# Mutations at the interface of a minibinder with CopC

The target is copper resistance protein CopC from Rhodospirillales.

Target sequence: MPKIARRAVMASPFLLAVPGTARAHAILRRSEPAAGATVPPGPLRIHILFNSRIDHERSQILIAPARRGGGGTADEVRVELEAGLPATEMAGTTQPLAPGNWRFRWQVLALDGHITRGDVLFTVAA

Starting minibinder: QLTEAERNMIELLEDAFEVAEEMRAAGRNPATDPQARTIARNLRSYPEGGDEMADRFERRYLQ

All structures and outcomes below are computed predictions, plausible but not confirmed by measurement.

## Binder helices 1 and 2

The first candidate applies E11→G/L12→W/D15→E/P34→W to the starting design, which serves as the initial reference. Binder L12 rests on target H25, and D15 hydrogen-bonds to that histidine and touches target I27. Binder E11 and P34 only graze target H25 and A35, respectively. Predicted affinity is much lower. No reliable bound arrangement emerges, possibly because the tryptophans are too bulky or glycine destabilizes helix 1.

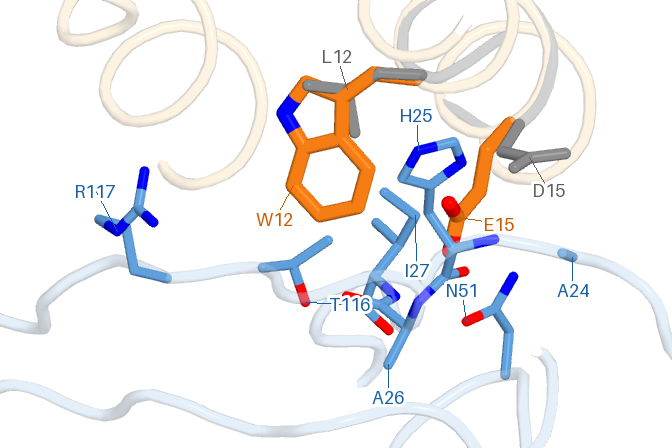
D15→E and L12→W are overlaid on the reference pose near target H25, I27 and N51, with old side chains gray, new ones orange and target residues blue. The close-ups each come from a single predicted structure, whose polar contacts are dashed; the text follows the consensus of the predictions, so the two can differ.

E11→D/V19→I/Q35→K/N42→L also changes both helices. Binder E11 lies near target H25, V19 contacts target I27 and N51, and Q35 and N42 hydrogen-bond to the target backbone at R29 and D119, respectively. This candidate is expected to be a much weaker binder, and its placement is uncertain. Leucine cannot replace an amide's hydrogen bond, and lysine may be repelled by target R29, but these effects are not separated.

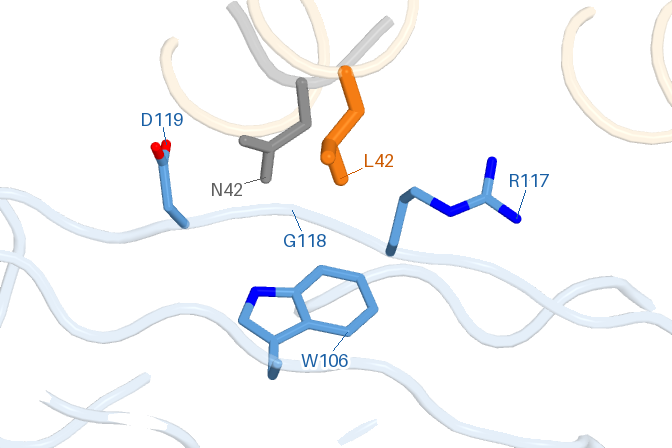
N42→L is overlaid on the reference pose beside target W106, G118 and D119.

In E4→P/L12→I/D15→E/N42→Q, the original E4 has no lasting target contact, L12 and D15 engage target H25, and N42 meets target G118 and D119. Predicted affinity is much higher, and this candidate becomes the reference.

Binder I12 keeps the contact with target H25. E15, one methylene longer than aspartate, lies against target R23 and H25 and hydrogen-bonds to target N51 and the backbone of A24 and H25. Binder Q42, similarly lengthened, hydrogen-bonds to target T116 and the backbone of A26 and L28, while resting against I27, W106 and T116. Elsewhere, binder V19, T38 and Y46 gain contacts with target R29, L28 and H114, respectively, while binder N8 loses its bond to target H114 and R41 its contact with target L121. The extra reach at positions 15 and 42 probably helps grip the target loop around H25, although this comparison cannot credit any one mutation.

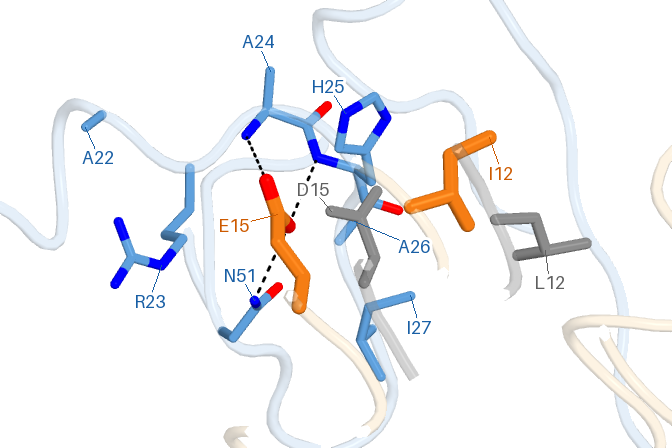
D15→E and L12→I are shown with target R23, A24, H25 and N51.

I12→M/E15→D/Q35→G/R41→I alters the two residues on target H25, along with Q35, which bonds to the backbone of target R29, and R41, which forms a salt bridge with target D119. The result is expected to be a much weaker binder. The binder shifts, gaining hydrogen bonds from N8 to target H25 and H114 and from S45 to the backbone of target R117. M12 and D15 still engage target H25, but D15 lacks the bonds to target A24 and N51, and neither G35 nor I41 holds a contact. The lost polar interactions plausibly outweigh the new ones.

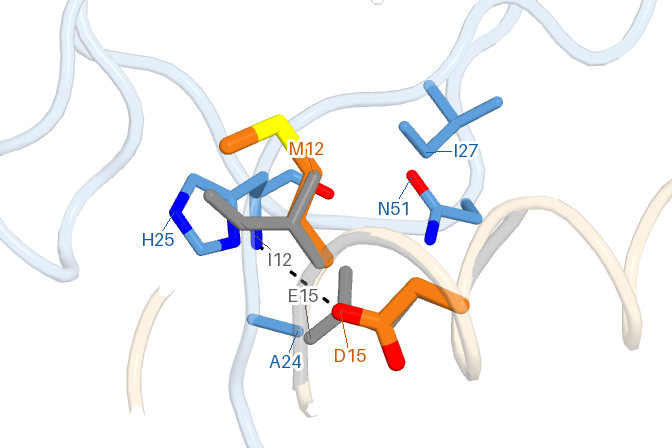
E15→D and I12→M are shown near target A24, H25, I27 and N51, with the reference binder overlaid on the new pose.

E15→W/V19→M/Q42→N/S45→Q replaces E15 and Q42, which both bond to the target loop, together with V19, which touches target I27 and R29, and S45, which bonds to the backbone of target R117. Predicted affinity is far lower, with no dependable pose. Tryptophan cannot reproduce the carboxylate's hydrogen bonds, and asparagine may fall short of glutamine's partners.

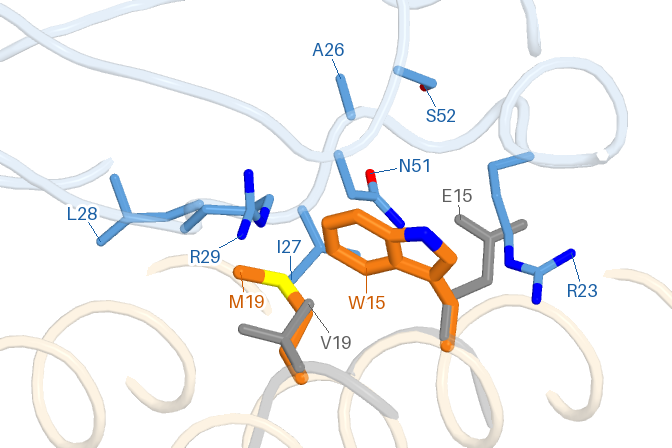
E15→W and V19→M are overlaid on the reference pose near target R23, I27, R29 and N51.

The next candidate carries E11→H/A16→P/T38→Y/Q42→M. Binder E11 and A16 lightly brush target H25 and I27, respectively, T38 sits against target L28, and Q42 bonds to target A26, L28 and T116. It is expected to be a far weaker binder, and its contacts cannot be assigned. Proline may distort the middle of helix 1, and methionine lacks the hydrogen-bonding amide.

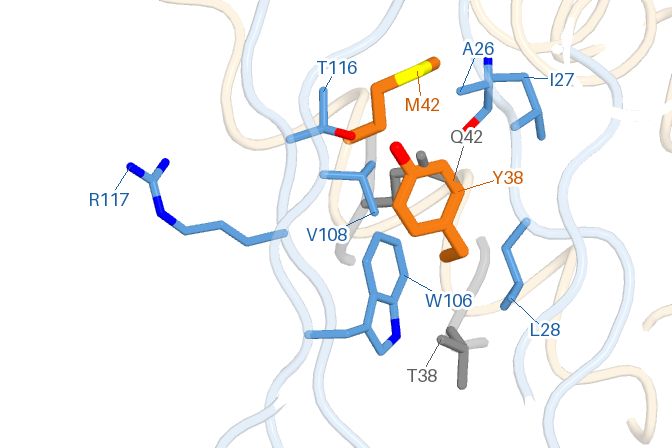
Q42→M and T38→Y are overlaid on the reference pose near target A26, L28, W106 and T116.

E11→N/I39→S/Q42→E/L43→K changes Q42 again, with I39, which leans on target L28, and E11 and L43, which have marginal contact with target H25 and I27. Predicted affinity is much lower, and no clear binding mode results. Glutamate has glutamine's length, but its charged side chain cannot donate hydrogen bonds. Serine and lysine may also suit the nonpolar target I27 and L28 poorly.

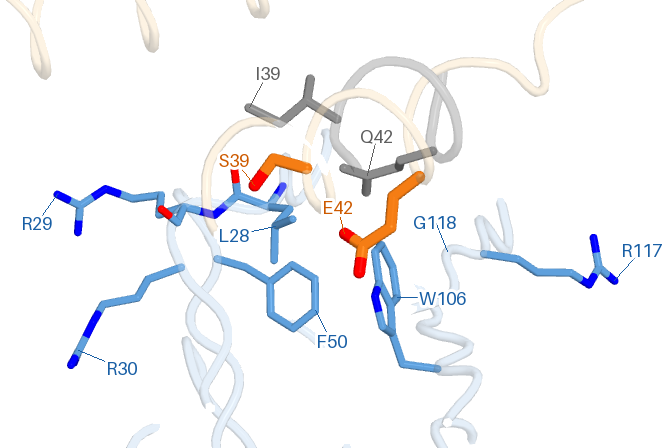
Q42→E and I39→S are overlaid on the reference pose beside target L28, R29 and W106.

I12→V/E15→S/Q35→W/S45→F shortens two side chains on target H25 and puts aromatic rings where Q35 and S45 bond to the target backbone at R29 and R117. A much weaker binder is expected. Its position is unresolved, but serine is probably too short to span the partners of E15, and the rings may crowd the interface.

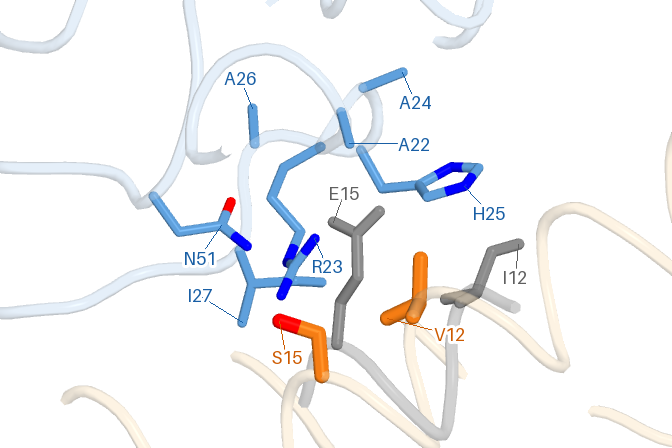
E15→S and I12→V are overlaid on the reference pose near target R23, A24, H25 and N51.

## Around target I27, L28 and W106

A16→V enlarges a single binder residue that just reaches target I27. Predicted affinity is far lower, and the complex is poorly defined. The light original contact does not explain so large an effect. Space may be tight here, or the branched valine may suit the helix less than alanine does.

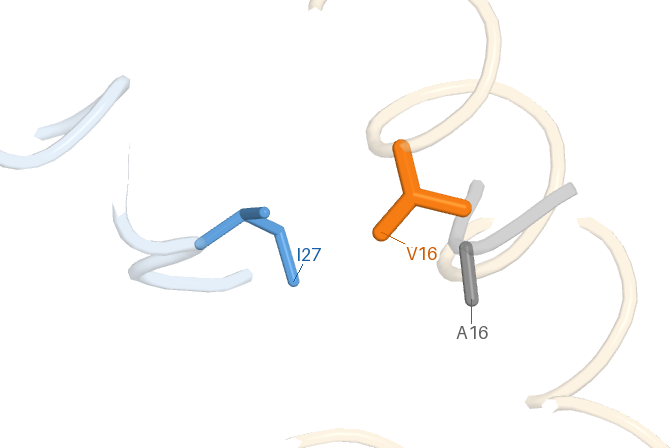
A16→V is shown beside target I27.

I39→W places a large ring where isoleucine meets target L28. The candidate is expected to be a much weaker binder and has no settled pose. Both residues are hydrophobic, so size or shape is the likely difficulty.

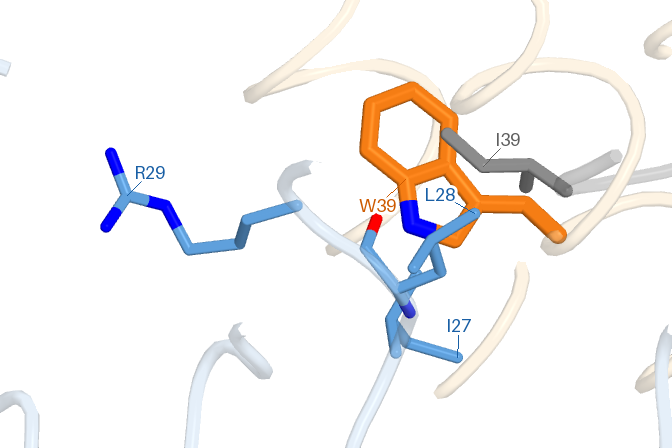
I39→W is overlaid on the reference pose beside target I27, L28 and R29.

Q42→T changes only the glutamine that bonds to target A26, L28 and T116 and lies against W106. Predicted affinity is much lower. No trustworthy contacts emerge, which suggests that a short side chain with a hydroxyl cannot bridge these partners.

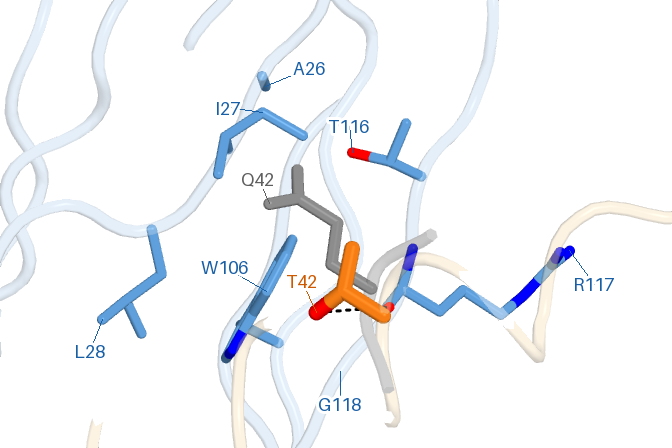
Q42→T is shown with target A26, L28, W106 and T116.

Q42→N returns the same residue to its starting identity, keeping the amide but removing a methylene. This is expected to be a far weaker binder, with no reliable placement. The single mutation shows that glutamine matters in the reference, probably because its length brings the amide to the target backbone.

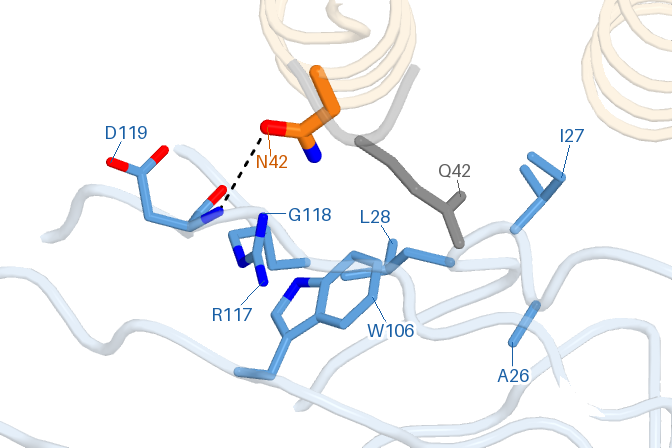
Q42→N is shown with target A26, L28, W106, G118 and D119.

## The interface edges and binder helix 3

E22→R/Q35→F/Q42→M/Y46→K replaces Q42 and three outer residues. Binder E22 forms a salt bridge with target R29, Q35 bonds to that arginine's backbone, and Y46 rests on target H114 and T116. Predicted affinity is far lower, and the bound geometry is uncertain. Charge repulsion and the loss of both amides and the tyrosine ring could all contribute.

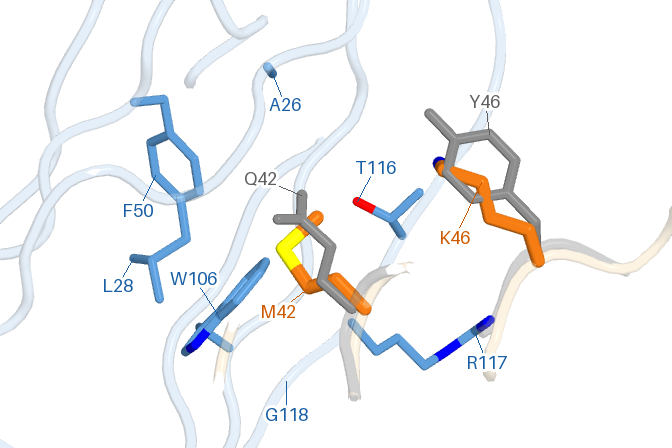
Q42→M and Y46→K are overlaid on the reference pose near target L28, W106, T116 and R117.

In N8→E/I39→V/Q42→N/E48→D, the original N8 skims target H25 and H114, I39 and Q42 both meet target L28, and E48 has no consistent partner. The candidate is expected to be a much weaker binder and cannot be placed with confidence. Q42→N causes a large predicted loss alone and could account for this, leaving the other mutations' effects unknown.

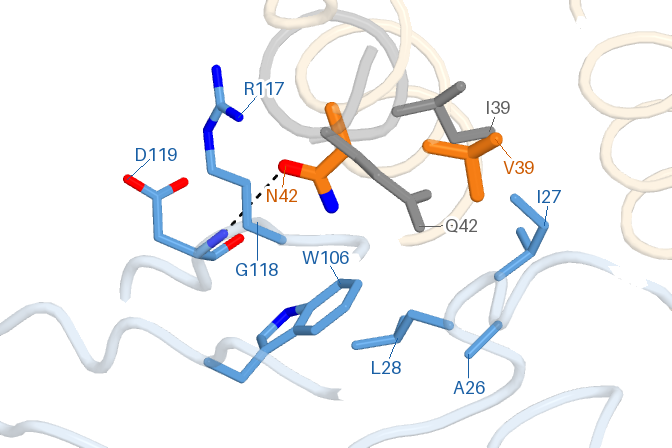
Q42→N and I39→V are shown with target A26, I27, L28 and W106.

R60→K exchanges one positive residue for another in binder helix 3, where arginine makes no sustained target contact. Predicted affinity is higher, and the mutation is carried into the new reference. K60 has no stable partner on the target either. Binder A16 now settles against target I27, while Q42 loses its packing on target T116 but keeps the hydrogen bond, and Y46 loses contact with target H114. These changes do not readily explain the gain, which may be indirect.

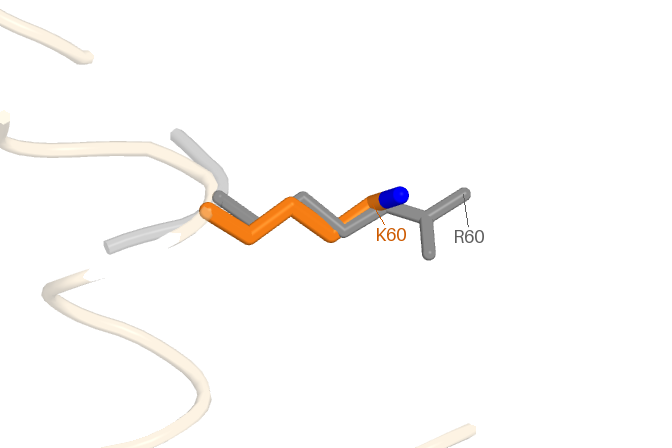
R60→K is shown with no target residue close enough to be drawn.

## Binder helix 1 against target R29 and H25

E22→R by itself reverses the charge of the residue paired with target R29. A much weaker binder is expected. The pose is indeterminate, and the likely cause is that a salt bridge gives way to repulsion between arginines.

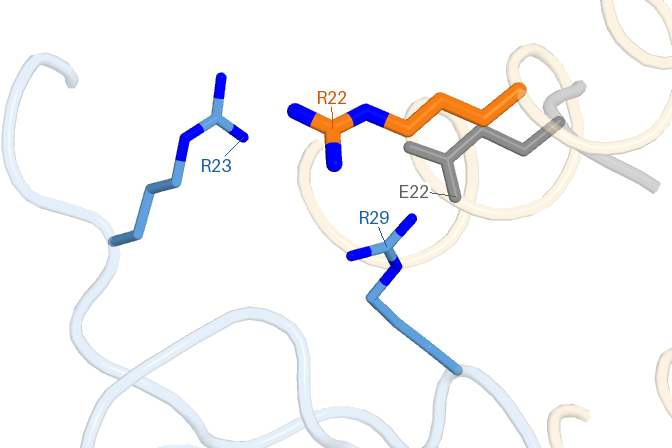
E22→R is shown with target R23 and R29.

E15→I removes the carboxylate that lies by target R23 and bonds to A24, H25 and N51. Predicted affinity is far lower, with no well-defined complex. Isoleucine can pack but offers no side-chain hydrogen bonds, so the polar contacts probably matter here.

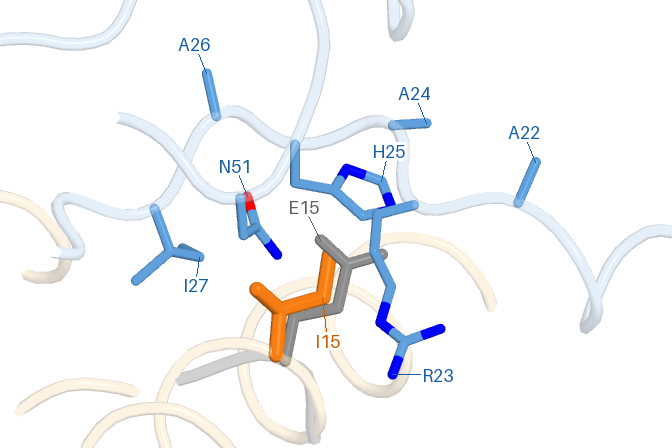
E15→I is overlaid on the reference pose near target R23, A24, H25 and N51.

I12→H substitutes a polar ring for the aliphatic side chain resting on target H25. It is expected to be a much weaker binder, and its contacts remain unclear. A nonpolar surface probably fits against the target histidine better than a second imidazole does.

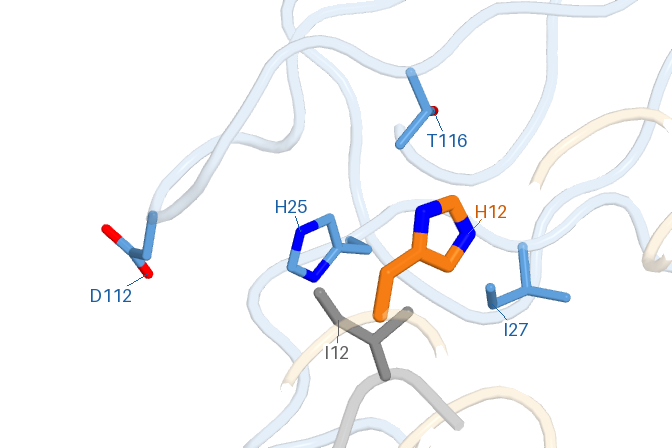
I12→H is shown with target H25, I27, D112 and T116.

## The interface as a whole

The best design carries E4→P/L12→I/D15→E/N42→Q/R60→K, and its predicted affinity is much higher than that of the starting design.

Final sequence: QLTPAERNMIEILEEAFEVAEEMRAAGRNPATDPQARTIARQLRSYPEGGDEMADRFERKYLQ

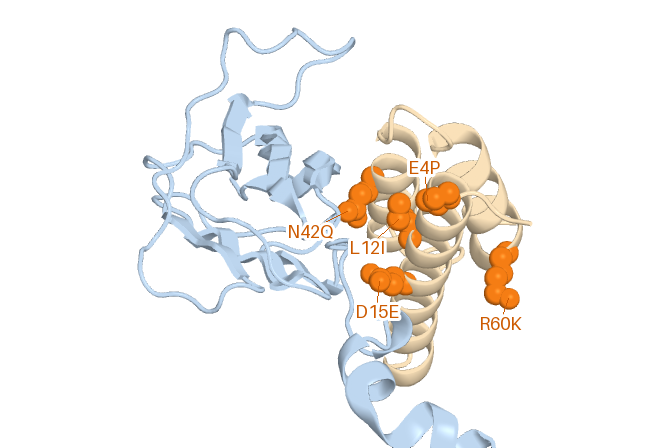
The final complex is shown with the target pale blue, the binder pale orange and the side chains that differ from the start as orange spheres.

The predictions favor a binder that holds the target loop from R23 to L28 with two long polar side chains. Glutamate at binder position 15 bonds to target N51 and the backbone of A24 and H25. Glutamine at position 42 bonds to target T116 and the backbone of A26 and L28, and appears to need both its length and its amide.

Around these, the favored binder residues are nonpolar and modest in size: I12 on target H25, and A16, V19 and I39 on target I27. Complementary charges complete the modelled interface, with binder E18, E22 and R41 paired with target R23, R29 and D119, respectively. Of these three, only E22 is tested alone.

Single mutations argue against shorter polar residues at binder position 42, isoleucine at 15, histidine at 12, added bulk at 16 or 39, and a positive charge at 22. Lysine is preferred to arginine at position 60 for no evident structural reason, and the separate contribution of P4 is unknown.